How does a small protein hold on to a helical surface where oily side chains lie among charged ones? This site on the FlgN protein mixes methionine and isoleucine with arginine, lysine and aspartate, so a binder has to cover nonpolar patches without stranding the charges beside them. None of the binders here has been made or assayed; all structures and binding outcomes are computed.

The target sequence: MDPAKTEAILREHVRLCSDLHELFIEEGQMMRSSGAPPTEEFLEKKKGFVTVLDKGLELLRKINESGEPVPRGLEPLVKECRDKIMKLMIVDRENERLLLKNSLPPKMKEAYAKVAPGQVARAYGKFAK

The starting design, a 92-residue minibinder: MSELGERGGDSVLSKEELEEMLDLIEDMPPETRARFLQFFAETLPPRNPAAKKIKKLRRKYKRGEISKEEYQKKVSEVGIKYFKEEIEELSQ

The two are predicted to dock like this:
């Protein structure tokens, strides 16, 4: 794999994860201040970012399965990407807890309580196969 | 970079964030937990003891040498131990 191309893709993925983190923080702030669920426009924007995250996770999976060692200069970038994803999972879980407290119908609260944490965690489970 | 093994995996997460991740992992259904921990281990340095153990467990499971339930249980044990050790190290 071309190291320069791999670095560019990883840096873009890290930037997108940072943007998602800000978006998820904004989601939580809106729910806390308004007591209402996120707007449809916000959810559509979030869905677009999650799609980009899924593609980045697939890239990371392909790199790992190739069997080639990550170039030494790129190891910190892979670590940063992984850690930003974990931070997203934490914030996403907090937002789902807020949604449950503030606005979920009783049926949806039951489903949430029985299901694995958030969209980010489910995306990881899907791609870990 | 050679000292990565000494820090238990180079996490940039705070102690509080690691504790929240452990809680999140423990709340996952077993299949989801094993999938996440398998993916997480694959992003660790190859020399990491937890990464080695989880990679071996996946190979055994794919070859039919251990059951799905045994794989999920053992991956969870190794992954949870890894996070607890990271938290303990940051508490020093």
């Amino acid at each position: 794999m071309d190291p320069a191309k791999t670095e560019a893709i990883l840096r873009e993925h890290v930037r997108l994860c940072s943007d998602l983190h800000e978006l998820f923080i904004e989601e939580g702030q809106m729910m806390r201040s308004s007591g209402a669920p996120p707007t449809e426009e916000f959810l559509e924007k979030k869905k677009g970012f999650v799609t980009v995250l899924d593609k980045g996770l697939e890239l990371l999976r392909k790199i790992n399965e190739s069997g080639e060692p990550v170039p030494r200069g790129l190891e910190p970038l892979v670590k940063e990407c992984r850690d930003k994803i974990m931070k997203l999972m934490i914030v996403d879980r907090e937002n789902e807890r807020l949604l449950l407290k503030n606005s979920l119908p009783p049926k949806m609260k039951e489903a949430y309580a029985k299901v694995a944490p958030g969209q980010v965690a489910r995306a990881y489970g899907k791609f870990a196969k | 970079m050679s000292e990565l093994g000494e820090r238990g995996g180079d996490s940039v997460l705070s102690k509080e964030e690691l504790e929240e991740m452990l809680d999140l992992i423990e709340d996952m259904p077993p299949e989801t937990r094993a999938r996440f921990l398998q993916f997480f281990a694959e992003t660790l340095p190859p020399r990491n003891p937890a990464a080695k153990k989880i990679k071996k467990l996946r190979r055994k499971y794919k070859r039919g040498e251990i059951s799905k339930e045994e794989y999920q249980k053992k991956v969870s044990e190794v992954g949870i131990k890894y996070f607890k050790e990271e938290i303990e190290e940051l508490s020093q």

At the start, the binder's second helix lies along target Met86, Met89, Ile90 and Arg93, while its third reaches toward target Tyr124. Each variant is built from and compared with the best design so far, called the reference.

Problem: What do Glu17→Arg and Phe36→Gln do to the starting design?

Solution: Computed binding goes down sharply. Binder Glu17 originally rests against target Lys87 and Ile90, and Phe36 against target Met86, Met89 and Tyr124. The variant has no reliable bound structure, and either the reversed charge or the lost aromatic ring could be responsible.

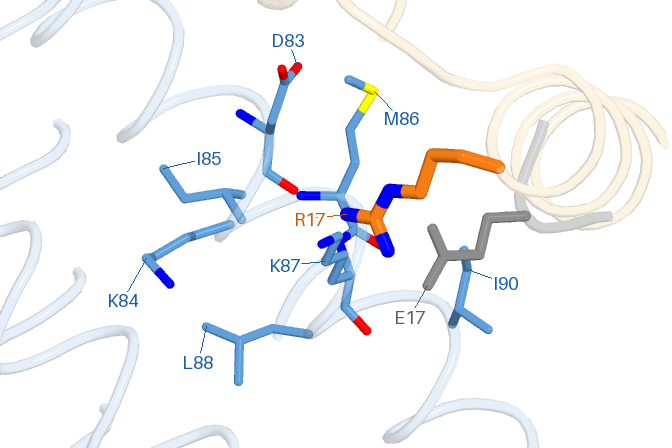
Glu17→Arg, overlaid on the earlier pose near target Lys87 and Ile90, with the old side chain gray, the new one orange and target residues blue. Dashes in these pictures mark polar contacts in a single prediction; the text counts only contacts that most of the models share.

Problem: How does the design respond to Ser11→Thr and Leu24→Ile?

Solution: Computed binding goes up, and this variant becomes the reference. Ile24 keeps leucine's contacts with target Met89 and Arg93 and adds Ile90, while Thr11, in a loop, now grazes target Met86. The backbone of binder Gly9 also gains a hydrogen bond to target Lys79. Fuller coverage of nonpolar surface may explain the gain, though neither edit is tested alone.

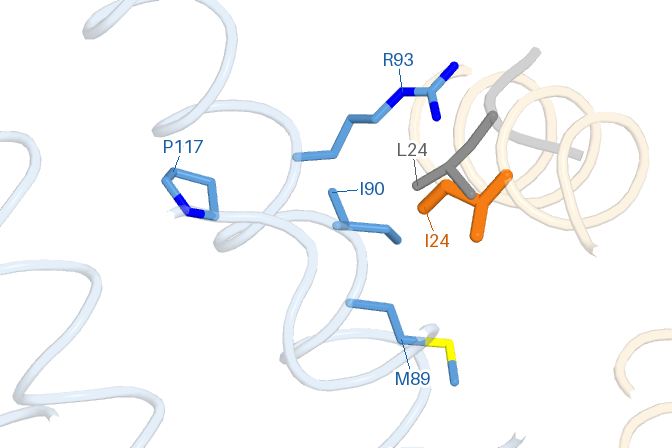
Leu24→Ile beside target Met89, Ile90 and Arg93.

Problem: What follows from Glu17→Val with Asp27→Gly?

Solution: Computed binding goes far down. In the reference, Glu17 touches target Ile90 and Asp27 forms a salt bridge with target Arg93. The variant cannot be placed with confidence. Glycine cannot make that bridge, and both new residues may weaken the second helix.

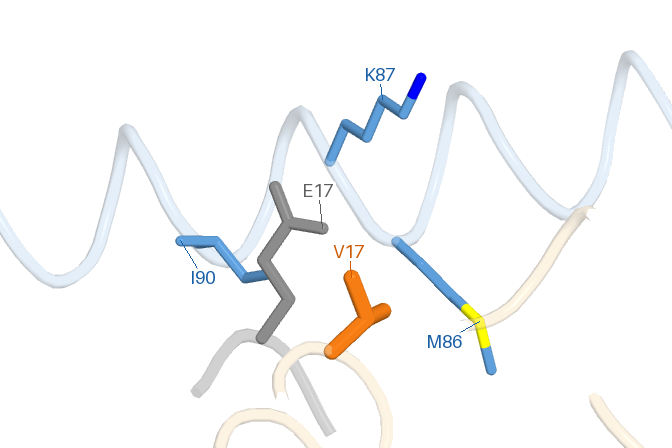
Glu17→Val near target Met86, Lys87 and Ile90.

Problem: And Glu17→Leu with Met28→Val?

Solution: Again computed binding goes down steeply, with no dependable pose. Binder Glu17 and Met28 had contacted target Ile90 and Met89, respectively. Leucine suits helices, so the cost may lie in the missing glutamate or the shorter reach at loop position 28.

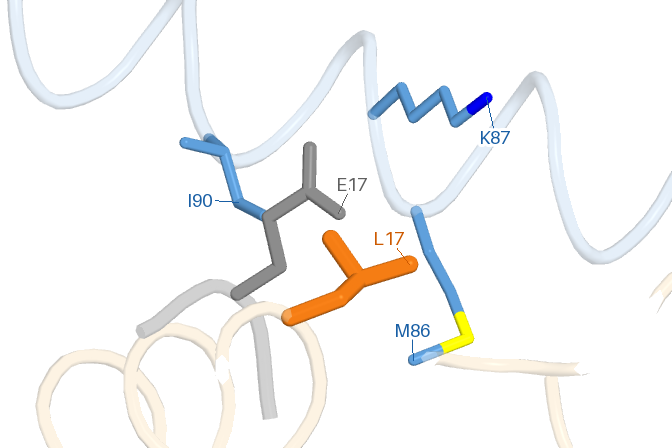
Glu17→Leu near target Met86, Lys87 and Ile90.

Problem: What comes of Met21→Ile and Arg35→Asp?

Solution: Computed binding holds about level, so the reference stays. Ile21 covers target Met86, Met89 and Ile90, just as methionine does. Asp35 lies against target Ala128, giving up arginine's salt bridge to target Glu65 but also its closeness to the positive Arg61. Those effects may cancel.

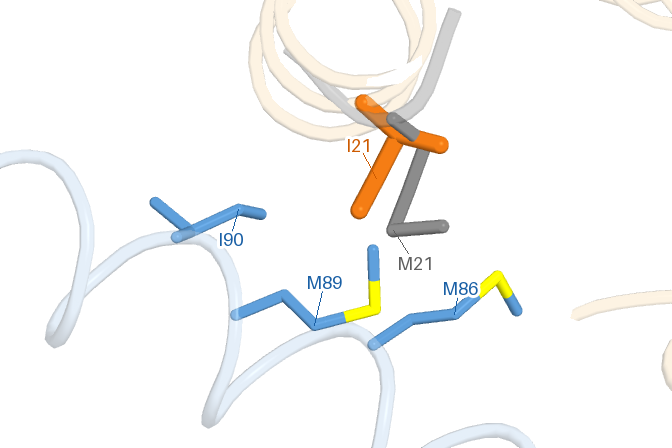
Met21→Ile against target Met86, Met89 and Ile90.

Problem: How do Glu17→Asp and Phe39→Met fare?

Solution: They send computed binding a long way down, and no trustworthy pose emerges. Aspartate keeps the charge but may fall short of target Ile90. Methionine replaces a rigid ring that sat against target Arg82 and Ile85, another possible loss.

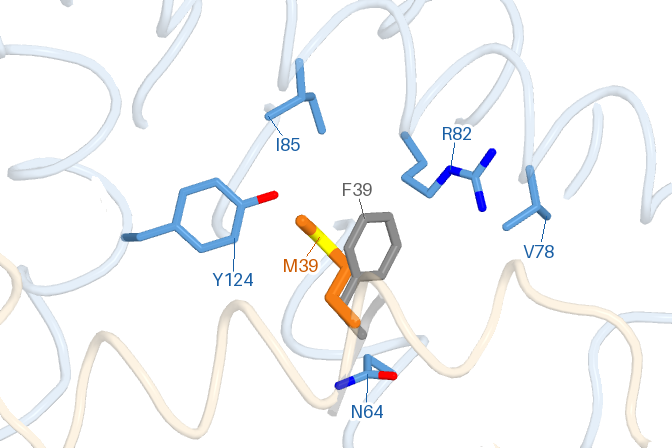
Phe39→Met, overlaid on the earlier pose near target Arg82 and Ile85.

Problem: What happens with Leu13→Met and Asp27→Tyr?

Solution: Computed binding goes down heavily, and the binder shifts. Met13 retains leucine's contact with target Met86 but loses Lys87. Tyr27 finds no lasting partner to replace the salt bridge to target Arg93, which hints that an acid suits this spot.

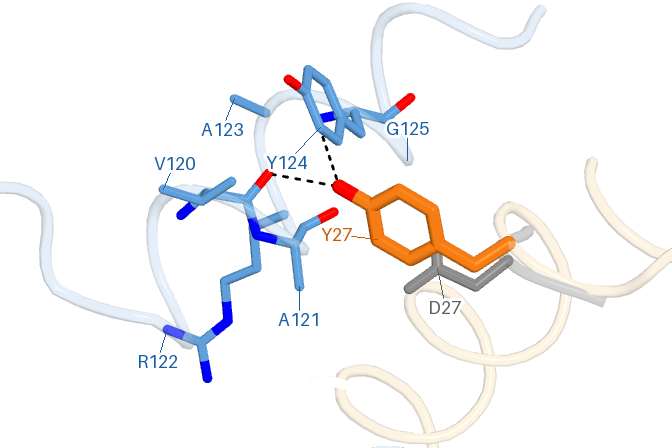
Asp27→Tyr near target Ala121 and Tyr124, with the old binder overlaid on the new pose.

Problem: Where do Glu20→Trp and Met21→Asn lead?

Solution: Computed binding goes down by a wide margin. Trp20 touches target Ile90 and Arg97, without glutamate's salt bridges to Arg93 and Arg97. Asn21 hydrogen-bonds to the backbone of target Met86 but lets go of Met89 and Ile90. A polar amide is probably poor cover for this oily patch.

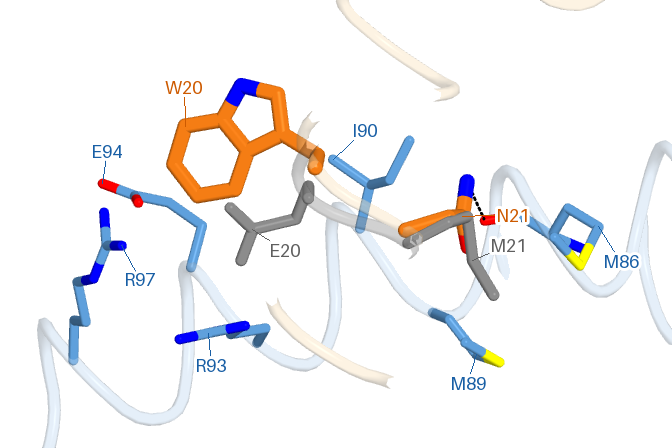
Met21→Asn and Glu20→Trp by target Met86, Ile90 and Arg97.

Problem: What is the effect of Glu31→Leu and Phe83→Tyr?

Solution: Computed binding goes down. Leu31 loses glutamate's faint contact with target Ala128 and Lys129, while binder Tyr83 still meets target Met86. The pose moves, forming some new polar contacts but breaking backbone hydrogen bonds from binder Gly9 and Asp10 to target Lys79 and Arg82, perhaps a poor trade.

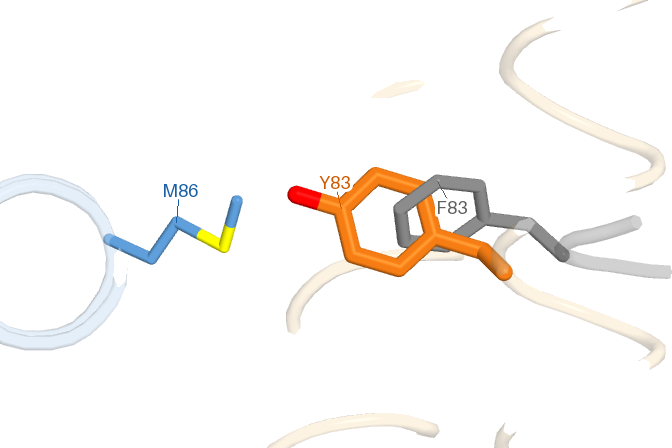
Binder Phe83→Tyr beside target Met86.

Problem: How about Glu20→Tyr with Arg35→Lys?

Solution: This pair takes computed binding down. Tyr20 lies against target Ile90, Arg93 and Glu94 and hydrogen-bonds to Arg97, while Lys35 only brushes target Arg61 and Lys129. Both positions lose their salt bridges, but Asp35 gave one up earlier without a net drop, so the cause is uncertain.

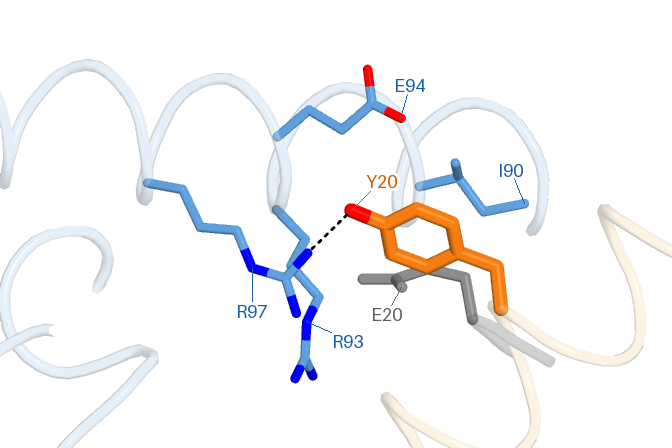
Glu20→Tyr among target Ile90, Arg93, Glu94 and Arg97.

Problem: What do Glu17→Pro and Arg58→Ala bring?

Solution: Computed binding goes down sharply. The binder repositions, leaving Pro17 away from target Ile90 and just within reach of Val115. Ala58 loses arginine's light contact with target Asn64 and Glu65. Proline lacks a backbone amide hydrogen and may distort the second helix.

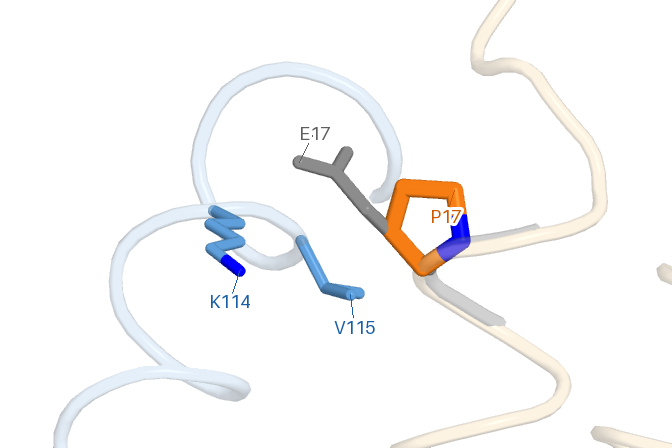
Glu17→Pro near target Lys114 and Val115, with the old binder overlaid on the new pose.

Problem: What results from Gln38→Arg and Leu44→Met?

Solution: Computed binding goes far down, leaving no convincing bound arrangement. In the reference, Gln38 has no stable partner on the target and Leu44 only skims target Arg82. These sparse contacts do not explain the drop.

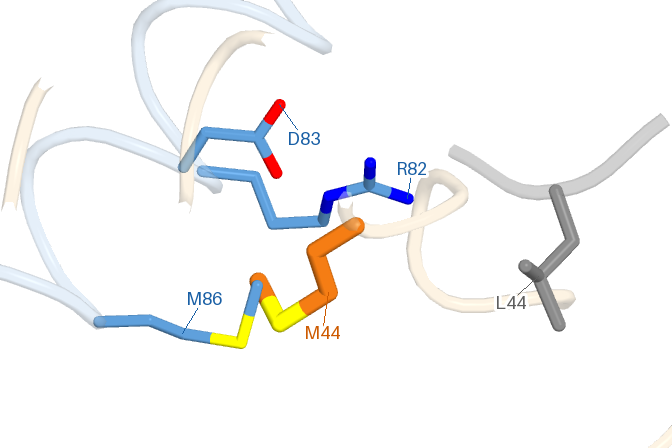
Leu44→Met, overlaid on the earlier pose near target Arg82, Asp83 and Met86.

Problem: How does the binder take Met21→Leu and Glu42→Gln?

Solution: Its computed binding goes down steeply, and its placement becomes uncertain. Met21 had spanned target Met86, Met89 and Ile90, whereas Glu42 hardly reached target Asn64. Leucine is nonpolar too, so its shape may be at fault, although the lost charge at 42 cannot be excluded.

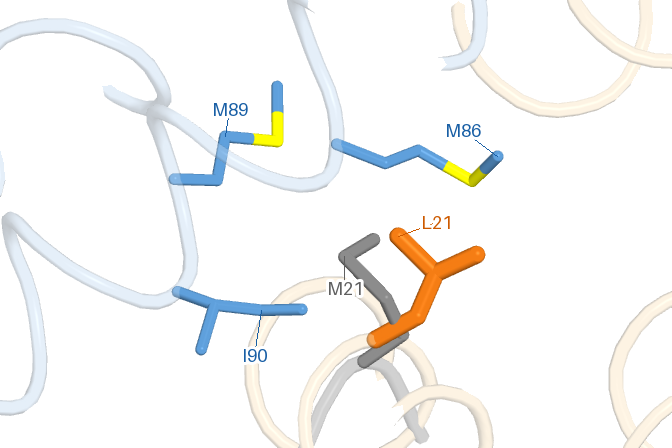
Met21→Leu, overlaid on the earlier pose by target Met86, Met89 and Ile90.

Problem: What if Met21→Val accompanies Arg35→Asp?

Solution: Computed binding goes up, and both edits enter the reference. Val21 keeps target Met86 and Ile90 but releases Met89, and Asp35 leaves target Arg61 and Glu65 without settling elsewhere. Target Arg82 now takes its backbone hydrogen bond with binder Thr43 instead of Asp10. This variant differs from the earlier Ile21 variant only at 21, so alongside Asp35, valine is favored over isoleucine, perhaps because it lets the helices sit closer.

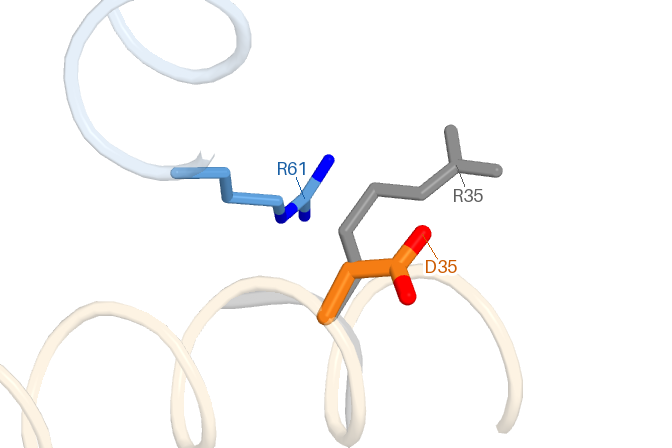
Arg35→Asp near target Arg61, with the old binder overlaid on the new pose.

Problem: What changes with Glu20→Asp and Ile24→Leu?

Solution: Computed binding goes down a great deal. The shorter Asp20 still touches target Ile90, but loses the bridge to Arg97 and sits near the negative Glu94, where repulsion is likely. Leu24 keeps target Met89 and Arg93 but drops Ile90. Either change could contribute.

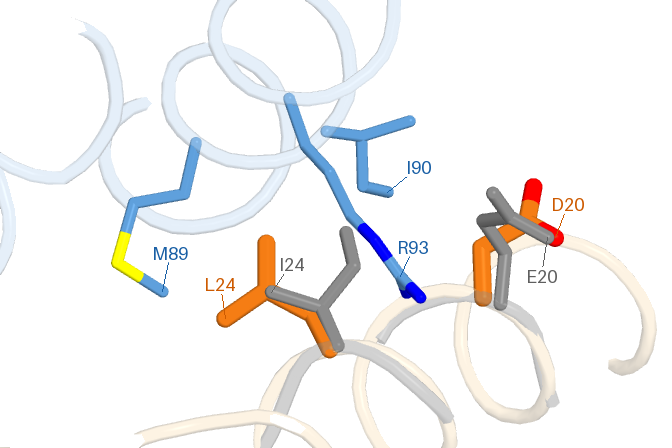
Ile24→Leu and Glu20→Asp by target Met89, Ile90 and Arg93, with the old binder overlaid on the new pose.

Problem: How do Val12→Asp and Glu42→Trp play out?

Solution: Computed binding goes up, making this the reference. Where Glu42 scarcely met target Asn64, Trp42 spreads across target Leu60, Ile63, Asn64 and Phe127, plausibly burying more nonpolar surface. Asp12 trades valine's contacts with target Asp83 and Lys87 for a salt bridge to Lys79 and a backbone hydrogen bond to Asp83, despite their like charges. Binder Asp10 and Thr11 also gain hydrogen bonds, so the credit cannot be divided.

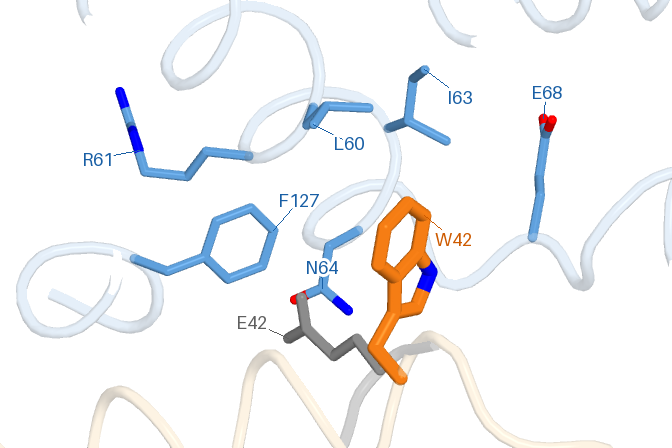
Glu42→Trp among target Leu60, Ile63, Asn64 and Phe127.

Problem: What do the charge reversals Glu20→Arg and Glu26→Lys do?

Solution: Computed binding is essentially unchanged, and neither edit is kept. Position 26 makes no lasting contact either way. Arg20 stays on target Ile90 without the bridge to Arg97, suggesting that this bridge is dispensable here.

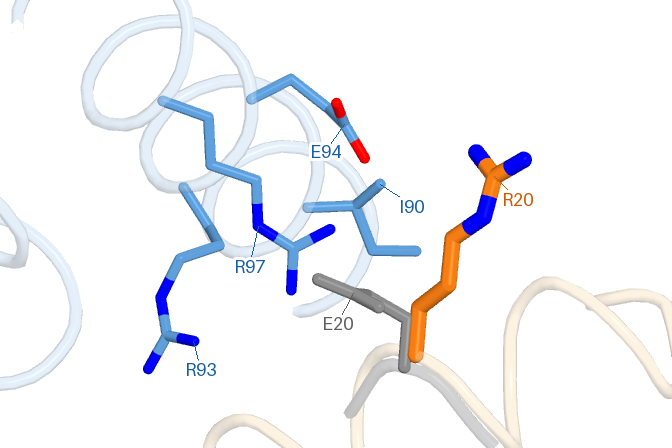
Glu20→Arg near target Ile90, Glu94 and Arg97.

Problem: What is the outcome of Ile24→Phe with Glu31→Asp?

Solution: Computed binding goes down. Phe24 keeps target Met89 but leaves Arg93 for Val120, Ala121 and Tyr124, and Asp31 loses the salt bridge to target Lys129. The binder shifts, possibly to accommodate the ring, and its Thr11 and Asp12 lose their polar links to target Asp83 and Lys79.

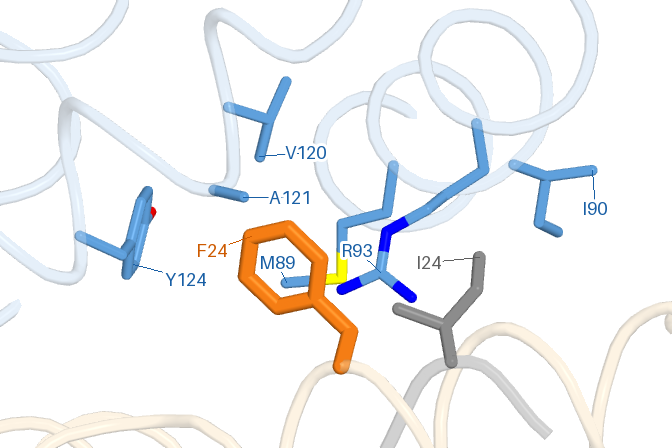
Ile24→Phe by target Met89, Val120, Ala121 and Tyr124.

Problem: How does the design handle Glu20→Gln and Thr43→Gln?

Solution: With these edits, computed binding goes down. Gln20 holds target Ile90 but not Arg97, and Gln43 holds target Arg82 but not Val78. Since the Arg20 variant tolerates losing the same bridge, the change at 43 is a reasonable but unproven suspect.

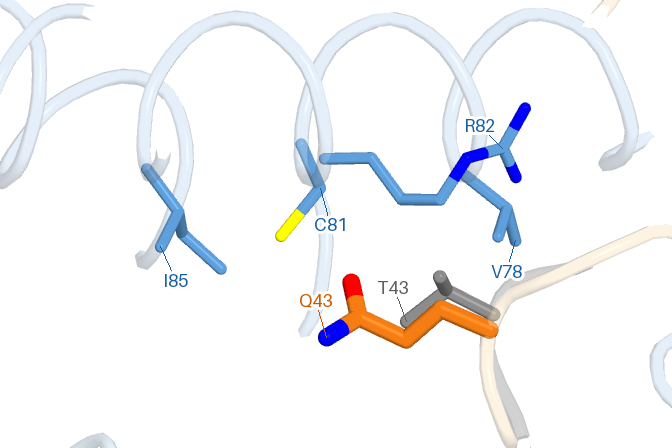
Thr43→Gln near target Val78, Arg82 and Ile85.

The best design overall is the variant that introduces Val12→Asp and Glu42→Trp, carrying forward Ser11→Thr, Leu24→Ile, Met21→Val and Arg35→Asp. Its computed binding is far above that of the start.

Its sequence: MSELGERGGDTDLSKEELEEVLDIIEDMPPETRADFLQFFAWTLPPRNPAAKKIKKLRRKYKRGEISKEEYQKKVSEVGIKYFKEEIEELSQ

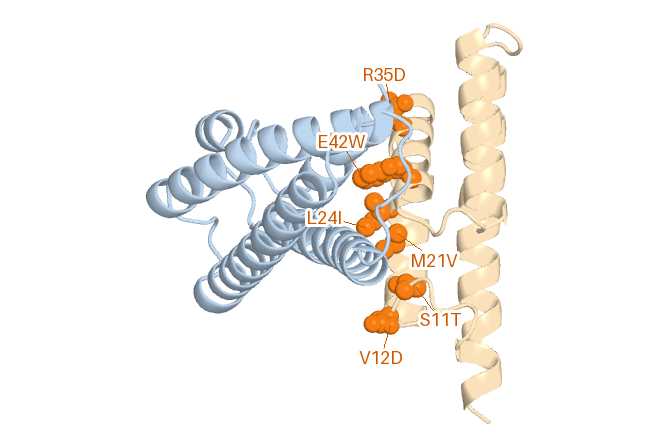
The final complex, with the target pale blue, the binder pale orange and side chains that differ from the start as orange spheres.

The predictions favor a nonpolar center with carefully sized side chains. Binder Val21 and Ile24, both compact and branched, cover target Met86, Met89 and Ile90, supported by binder Leu13, Phe36, Phe39 and Phe40. A large aromatic at binder position 42 extends the interface to target Leu60, Ile63 and Phe127, while the small Thr43 fits against target Val78 and Arg82.

Around that center, they favor polar partners. The binder loop from Gly9 to Asp12 bonds to target Lys79, Arg82 and Asp83, binder Asp23 and Asp27 pair with target Arg93, and binder Glu31 pairs with target Lys129. Binder Glu17 looks worth keeping, since every replacement tried comes with a large drop in computed binding.

Because the edits come in pairs, the warnings are tentative. In the binder, the predictions lean against asparagine or leucine at 21, a bulky ring at 24, aspartate or an aromatic at 20, removal of the acid at 27, and changes that pull the loop around Gly9 away from its hydrogen-bonding partners.